# Reading a minibinder's interface with profilin

The target is profilin: MSWDSYISSLTQSEWVDDAVILGATPGQESIWASAPGGWLSGVTAAEVKAILNTDRGKLFCNGVTLAGKRCTVVRDALFVDGQFTMDVKMKTSEKEPDPFSLTIGKSISALIIAKGVKDAHGGKVNPPVFDMALYLRKMNM

The starting design is an 88-residue minibinder: SEYEAFLKFLYKQYGVFEEDFYKAVKIMAKNEDLFDQLDDMIDYILDDEDDFKEGEELLAEESENGEEILNMSEEELKEYVKELFRNQ

This is the structural model for those sequences.
């Protein structure tokens, strides 16, 4: 199964309109696949490194950035066994007025990031990411 | 207290080191520039129907005016909780 098929699986959800899968290994934070027409393909290695920071309290205080877009951390279980997901909410600005929900999932080797459609609560965006991270971990990925 | 009960409820949602979480919330609650993060966290939790119900019931058990809390709208409960954190 190609990585593009994993992206398609995420965007089959009526609540998800963008997604990216990228490497979570230090020094190898490259994009493996992304949804056509979205902006999550712009996520950088520096942003991935910040998301994987061991000081989780700092992430709550400072937020995180995805493809240059500032986000509030609203739920973080990224390193919690049996969960491995983190929910963020995009901060609004004059140019970007919609506070989109996003979920970040971590497998052994990858980060999976999905963006909700307008007005989708993170509780709708999280399940497909959670399921995919769990599936990849079962595949030793 | 209502504050302590809701803070523990928030902690259960985040699954990080408990001490680091409480420390971060204290910093966010006391800094106007960072309170925006705490606002978003509270809004996010209470936007979910199941979490709203759990948080509402938890606060009602700790409050002198539990019936008033159980009758609050979503928007009212969000503001009530935000004031709990502002007043700490």
């Amino acid at each position: 199964m190609s990585w593009d098929s994993y992206i398609s699986s995420l965007t089959q959800s009526e609540w998800v309109d963008d997604a990216v899968i990228l490497g979570a290994t230090p020094g190898q934070e490259s994009i493996w696949a992304s949804a056509p027409g979205g902006w999550l393909s712009g996520v950088t290695a520096a942003e991935v490194k910040a998301i994987l920071n061991t000081d989780r309290g700092k992430l709550f205080c400072n937020g995180v950035t995805l493809a240059g877009k500032r986000c509030t951390v609203v739920r973080d279980a990224l390193f919690v066994d049996g969960q491995f997901t983190m929910d963020v909410k995009m901060k609004t600005s004059e140019k970007e007025p919609d506070p989109f929900s996003l979920t970040i999932g971590k497998s052994i080797s990858a980060l999976i990031i999905a963006k909700g459609v307008k007005d989708a609560h993170g509780g709708k965006v999280n399940p497909p990411v959670f399921d995919m991270a769990l599936y990849l971990r079962k595949m030793n990925m | 207290s209502e504050y302590e009960a809701f803070l523990k409820f928030l902690y259960k949602q985040y699954g990080v080191f408990e001490e680091d979480f409480y420390k971060a919330v204290k910093i966010m609650a006391k800094n106007e520039d960072l309170f925006d993060q705490l606002d978003d966290m509270i809004d996010y939790i209470l936007d979910d129907e199941d979490d709203f119900k759990e948080g509402e019931e938890l606060l009602a058990e700790e409050s002198e005016n539990g019936e008033e809390i159980l009758n609050m709208s979503e928007e009212e409960l969000k503001e009530y909780v935000k004031e709990l954190f502002r007043n700490q």

All structures and binding effects described here are model predictions, and experiments might show something different.

## Helix 3 and the surrounding contacts

The first variant combines Q13->M in the binder's helix 1 with Y44->L in helix 3, and it is predicted to bind worse than the starting design, which serves as the baseline. Q13 only grazes profilin's R75. Y44 lies against the target's V74, D87, H121 and G122, hydrogen bonding to D87 and, through its backbone, to H121. Leucine lacks both the broad ring and the hydroxyl, a plausible cost. However, the variant has no reliable placement on profilin, and the two changes cannot be separated.

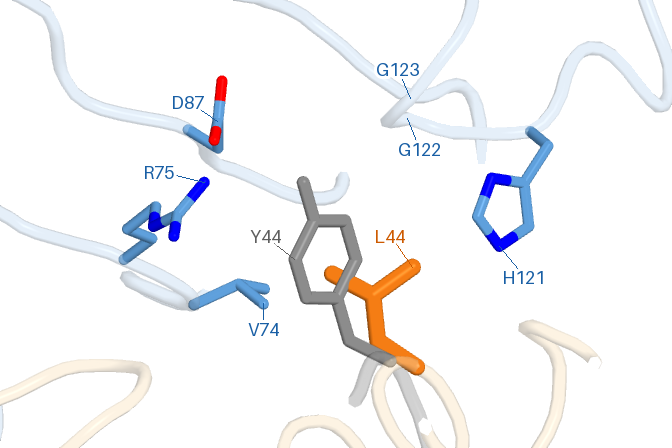
Y44->L beside profilin's V74, D87, H121 and G122, with the old side chain gray, the new one orange and target residues blue. Dashes in these pictures mark polar contacts in a single prediction; some don't hold up in repeat predictions, and the text doesn't count them.

M41->D, in helix 3, is disfavored by the calculation. In the baseline, methionine rests its flexible, nonpolar side chain against profilin's F60. The variant's pose is uncertain, but a short, charged aspartate probably makes a poor neighbor for that ring, since burying a carboxylate without a polar partner is costly.

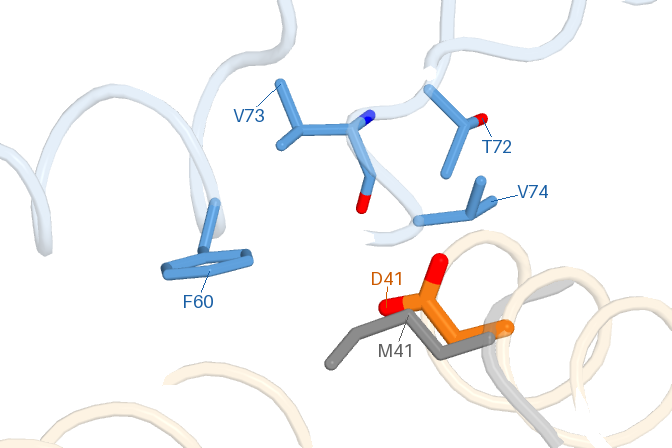
M41->D overlaid on the baseline pose, near profilin's F60, T72 and V74.

Pairing I27->A in helix 2 with Y44->W gives a variant that is inferior by the score. I27 touches profilin's C61, which alanine may be too short to reach. Tryptophan keeps position 44 aromatic, but its larger ring system may fit badly between the target's V74 and G122. No dependable pose emerges, and either change could be responsible.

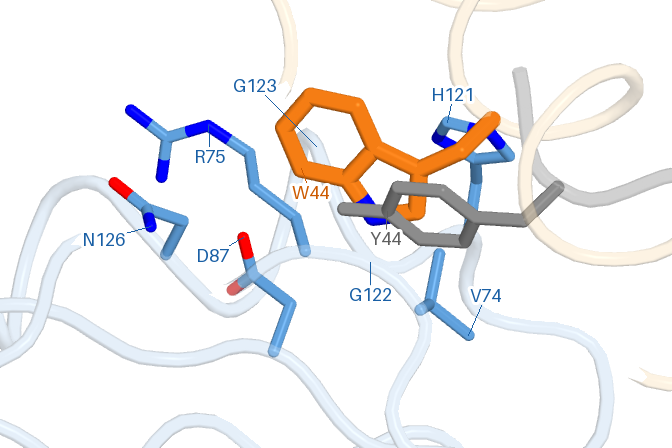
Y44->W among profilin's V74, R75, D87, H121 and G122.

With D47->L, further along helix 3, the design is predicted to bind worse. D47 sits against profilin's H121, in a loop. A carboxylate may suit the polar histidine and nearby water better than leucine does, although the baseline shows no hydrogen bond or salt bridge here and leucine's own contacts are unresolved.

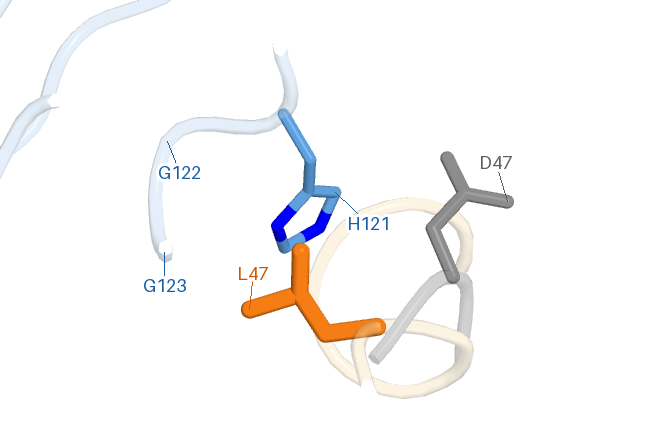
D47->L overlaid on the baseline pose, beside profilin's H121, G122 and G123.

The calculation disfavors V16->A, in the loop after the binder's helix 1. V16 has no consistent contact with the target in the baseline, and the variant cannot be placed with confidence, so the contacts do not explain this result.

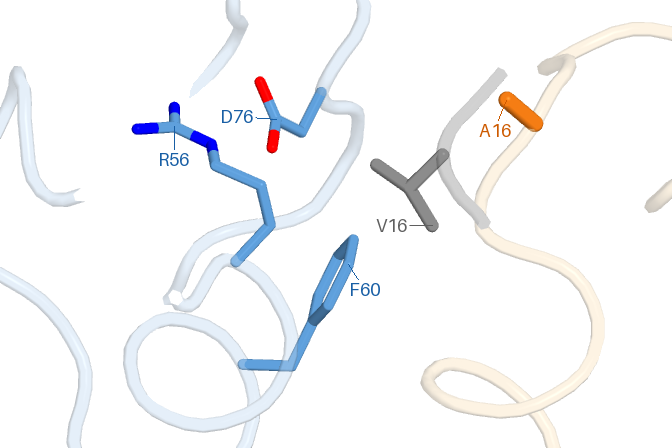
V16->A overlaid on the baseline pose, with profilin's R56, F60 and D76.

Two helix 3 changes, Q37->D and Y44->F, together prove inferior by the score. Q37 lies against profilin's T72 and hydrogen bonds to T72, K91 and the backbone of C61. Aspartate is shorter and lacks the amide's ability to donate hydrogen bonds, while phenylalanine has no hydroxyl to offer the target's D87. Either loss could matter, and the uncertain pose does not distinguish them.

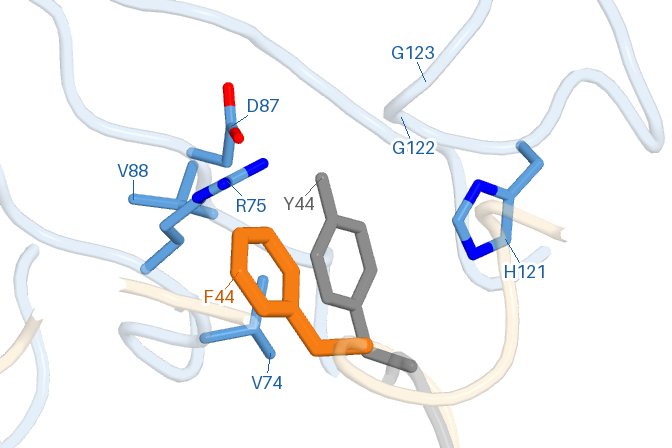
Y44->F overlaid on the baseline pose, near profilin's V74, D87, H121 and G122.

L34->Y, early in helix 3, is about level with the baseline by the score and is not carried forward. L34 only brushes profilin's C61, so there may be room at this edge for a larger side chain. The variant has no trustworthy pose from which to read any new tyrosine contact.

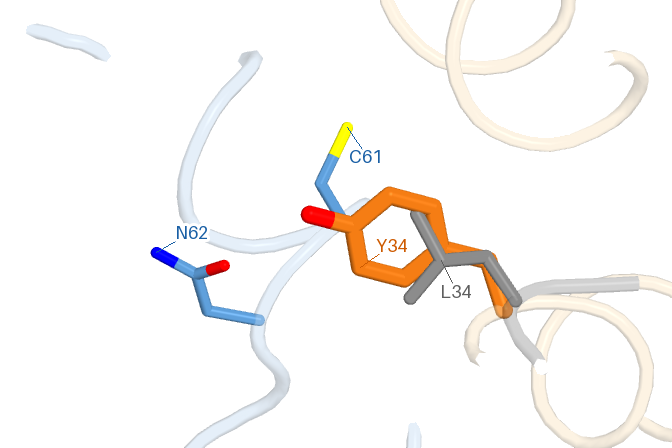
L34->Y next to profilin's C61 and N62.

Q37->N is predicted to bind worse. Asparagine keeps glutamine's amide but holds it one methylene closer to the helix. Its contacts are undetermined, but a reasonable inference is that the amide needs glutamine's length to reach profilin's K91 and the backbone of C61. Hydrogen bonds depend closely on distance and angle.

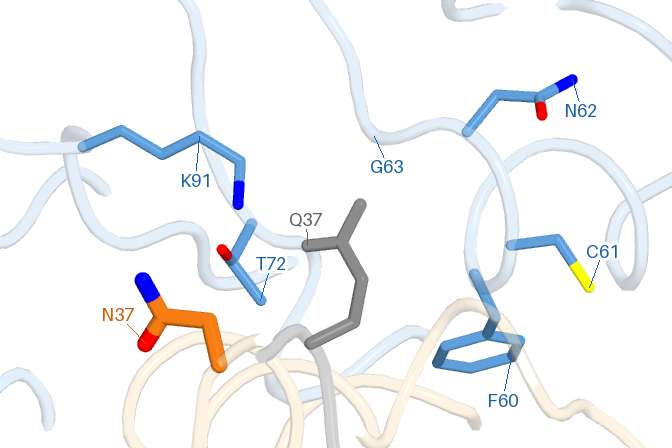
Q37->N overlaid on the baseline pose, with profilin's F60, C61, T72 and K91.

Made alone, Y44->F is disfavored by the calculation. The ring remains, but the hydroxyl that can bond to profilin's D87 is gone, and the binder no longer settles into a clear position. This suggests that the polar contact helps hold the current baseline in place.

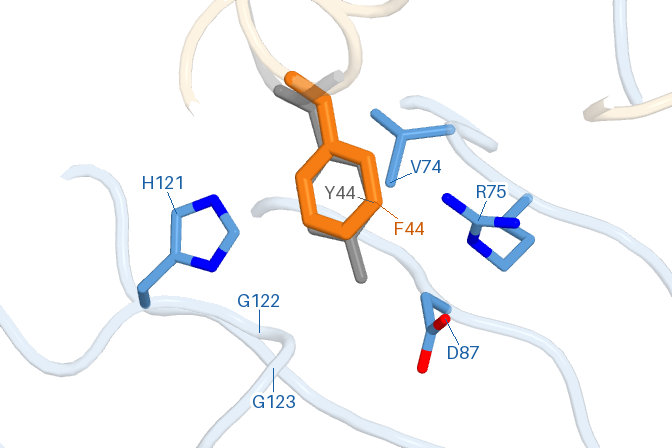
Y44->F beside profilin's V74, R75, D87, H121 and G122.

## Facing profilin's F60, T72 and K91

The variant carrying M28->W in helix 2 and D36->F in helix 3 is predicted to bind worse. M28 nestles against profilin's F60 and C61, where a rigid, bulky tryptophan might crowd the surface. D36 forms a salt bridge with the target's K91, which phenylalanine cannot make. With paired changes and no reliable pose, neither explanation is established.

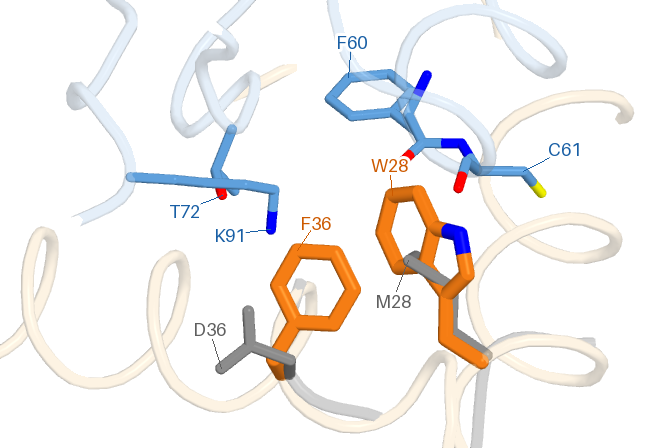
M28->W and D36->F overlaid on the baseline pose, near profilin's F60, C61, T72 and K91.

M41->N is inferior by the score. Asparagine resembles the earlier aspartate but is neutral, so charge alone is unlikely to explain both results. Although this variant's placement is also unclear, the shared problem is probably that a short polar group cannot replace methionine's nonpolar contact with profilin's F60.

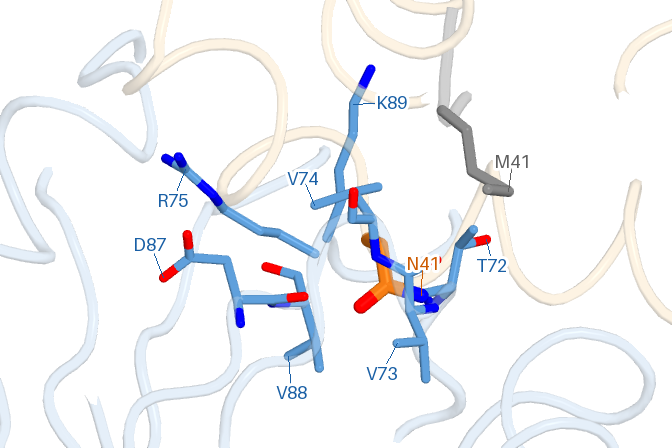
M41->N overlaid on the baseline pose, with profilin's T72, V74, D87 and K89.

Combining D40->L with M41->D in helix 3 is disfavored by the calculation. D40 touches profilin's T72 and hydrogen bonds to it, and leucine's side chain cannot form that bond. The variant has no firm pose. Because M41->D is already unfavorable alone, the result says little about position 40 itself.

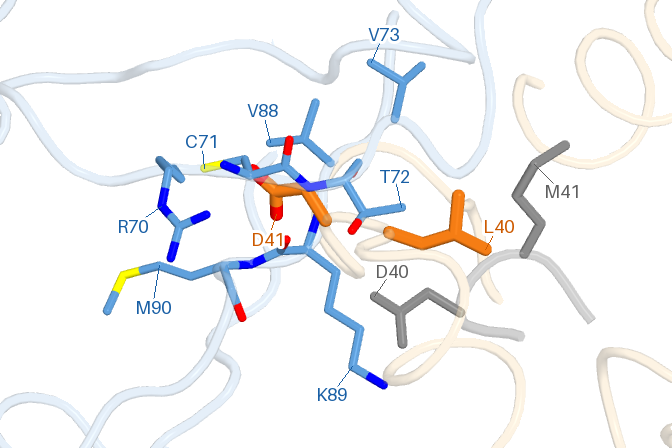
D40->L and M41->D overlaid on the baseline pose, near profilin's T72, V73 and K89.

## The end of helix 1 and its loop

With Q13->D, the design is predicted to bind worse. Q13 makes only glancing contact with profilin's R75, and an aspartate might be expected to attract that arginine. A salt bridge needs suitable geometry as well as opposite charges, however, and there is no dependable pose to show one. The contacts leave this loss unexplained.

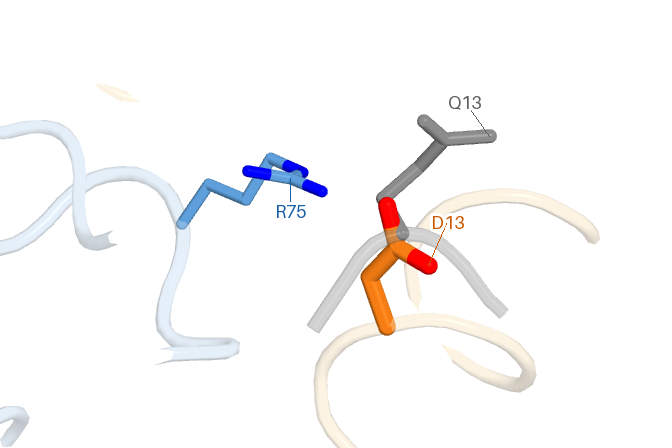
Q13->D beside profilin's R75.

Y14->H, in the adjoining loop, is predicted to bind far better and becomes the new baseline. Tyrosine lies against profilin's F60, V74 and R75 and hydrogen bonds to the backbone of V74. The smaller histidine keeps the F60 and R75 contacts but bonds to the backbone of the target's D76 instead.

The effects spread beyond the changed residue. The binder's G15 gains a backbone-to-backbone hydrogen bond with profilin's D76, while its Q37 trades the bond to the target's T72 for one to the backbone of F60. The smaller ring plausibly lets the loop settle closer and adjusts how the whole binder sits.

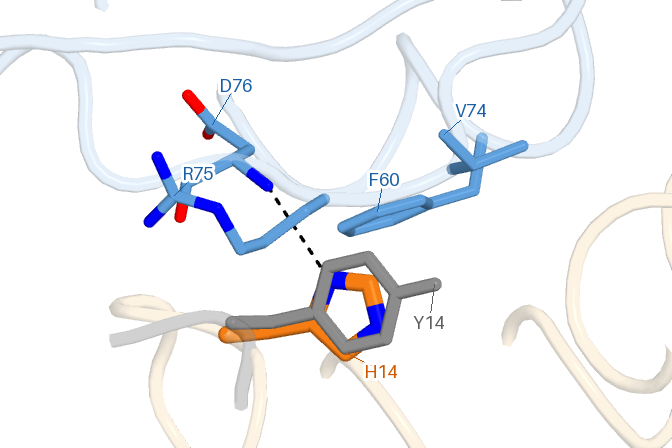
Y14->H among profilin's F60, V74, R75 and D76.

## Along helix 3

On the baseline that now carries H14, Q37->N is strongly disfavored by the calculation. Here glutamine hydrogen bonds to the backbone of profilin's F60 and C61 and to K91, while resting against T72 and K91. The shorter amide again leaves the binder without a clear placement. A loss on both baselines strengthens the inference that reach matters at this position.

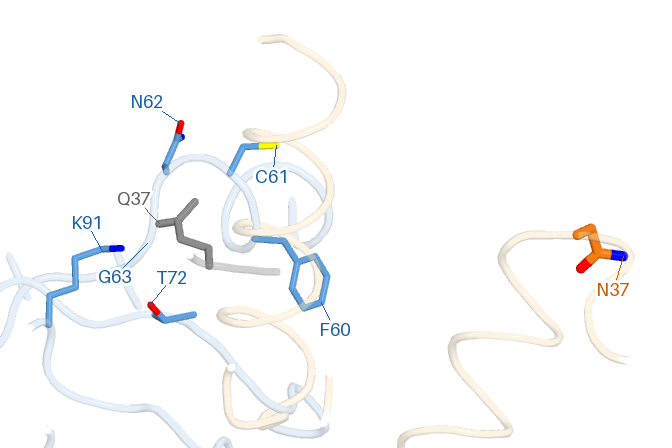
Q37->N overlaid on the baseline pose, near profilin's F60, C61, T72 and K91.

E32->P together with Y44->F is superior by the score, and both changes join H14 in the baseline. Neither glutamate nor proline at position 32 makes a lasting target contact. Proline restricts the backbone and is often tolerated at the start of a helix, so it may act through the binder's own shape. F44 keeps tyrosine's contacts with profilin's V74, R75 and G122. It loses the contact and backbone hydrogen bond with the target's H121, and it touches D87 without bonding to it.

Y44->F alone is unfavorable in the starting design, so the value of the hydroxyl seems to depend on the rest of the binder. The contacts gained with H14 may make it dispensable, or P32 may offset its loss. Neither new change can be credited separately.

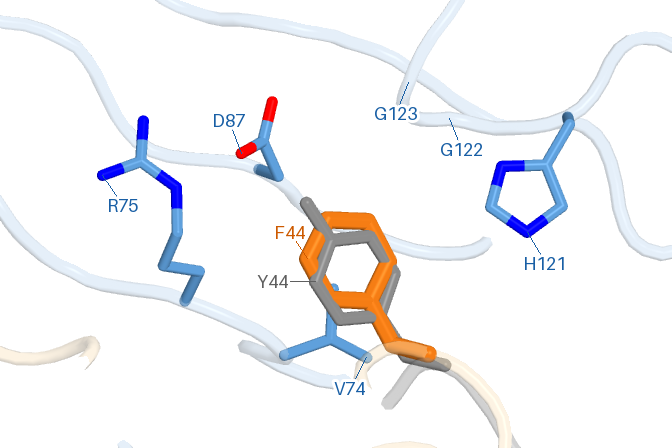
Y44->F with profilin's V74, R75, D87, H121 and G122.

The pair D36->E and F44->A is predicted to bind far worse, leaving the baseline as it is. D36 no longer has a steady target contact in this baseline, and glutamate preserves its charge. Alanine removes the ring that covers profilin's V74, R75, D87 and G122. That lost surface is the likelier cause, though the changes are not tested apart and the variant's pose is unreliable.

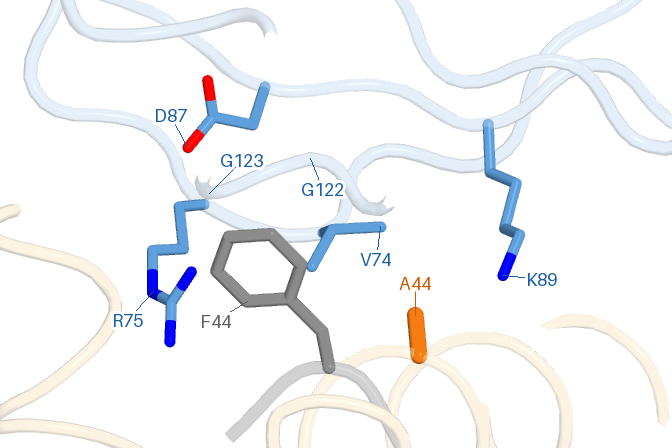
F44->A beside profilin's V74, R75, D87 and G122.

## The interface as a whole

The best design carries Y14->H, E32->P and Y44->F. It has a confidently modelled interface and is predicted to bind far better than the start.

Its sequence is: SEYEAFLKFLYKQHGVFEEDFYKAVKIMAKNPDLFDQLDDMIDFILDDEDDFKEGEELLAEESENGEEILNMSEEELKEYVKELFRNQ

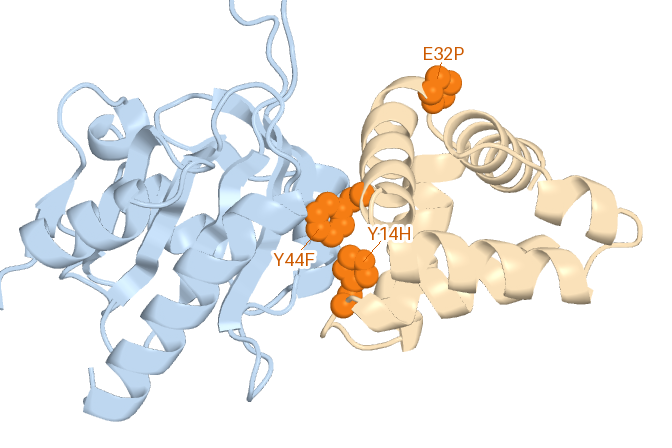
The final complex, with profilin pale blue, the binder pale orange and the side chains that differ from the start as orange spheres.

The predictions favor a nonpolar surface around profilin's F60 and C61. The binder's V16, F21, A24, M28 and M41 gather around F60, with I27 against C61 and M41 also reaching the target's V74. Position 41 appears to need a nonpolar side chain with methionine's reach. At position 44, the calculation favors a six-membered aromatic ring over the target's V74, R75, D87 and G122: tyrosine in the starting design, and phenylalanine alongside H14 and P32.

The favored polar contacts depend on fit. Histidine at binder position 14 gives the largest predicted gain, with H14 and G15 both bonding to the backbone of profilin's D76. Glutamine at position 37 reaches the target's K91 and the backbone of F60 and C61. The binder's D40 bonds to profilin's T72, and its D47 lies beside the target's H121.

The predictions argue against shortening Q37 or V16, putting a short polar residue at 41, or introducing aspartate at 13 or leucine at 47. Removing or enlarging the ring at 44 also looks unfavorable, although that evidence comes only from paired changes.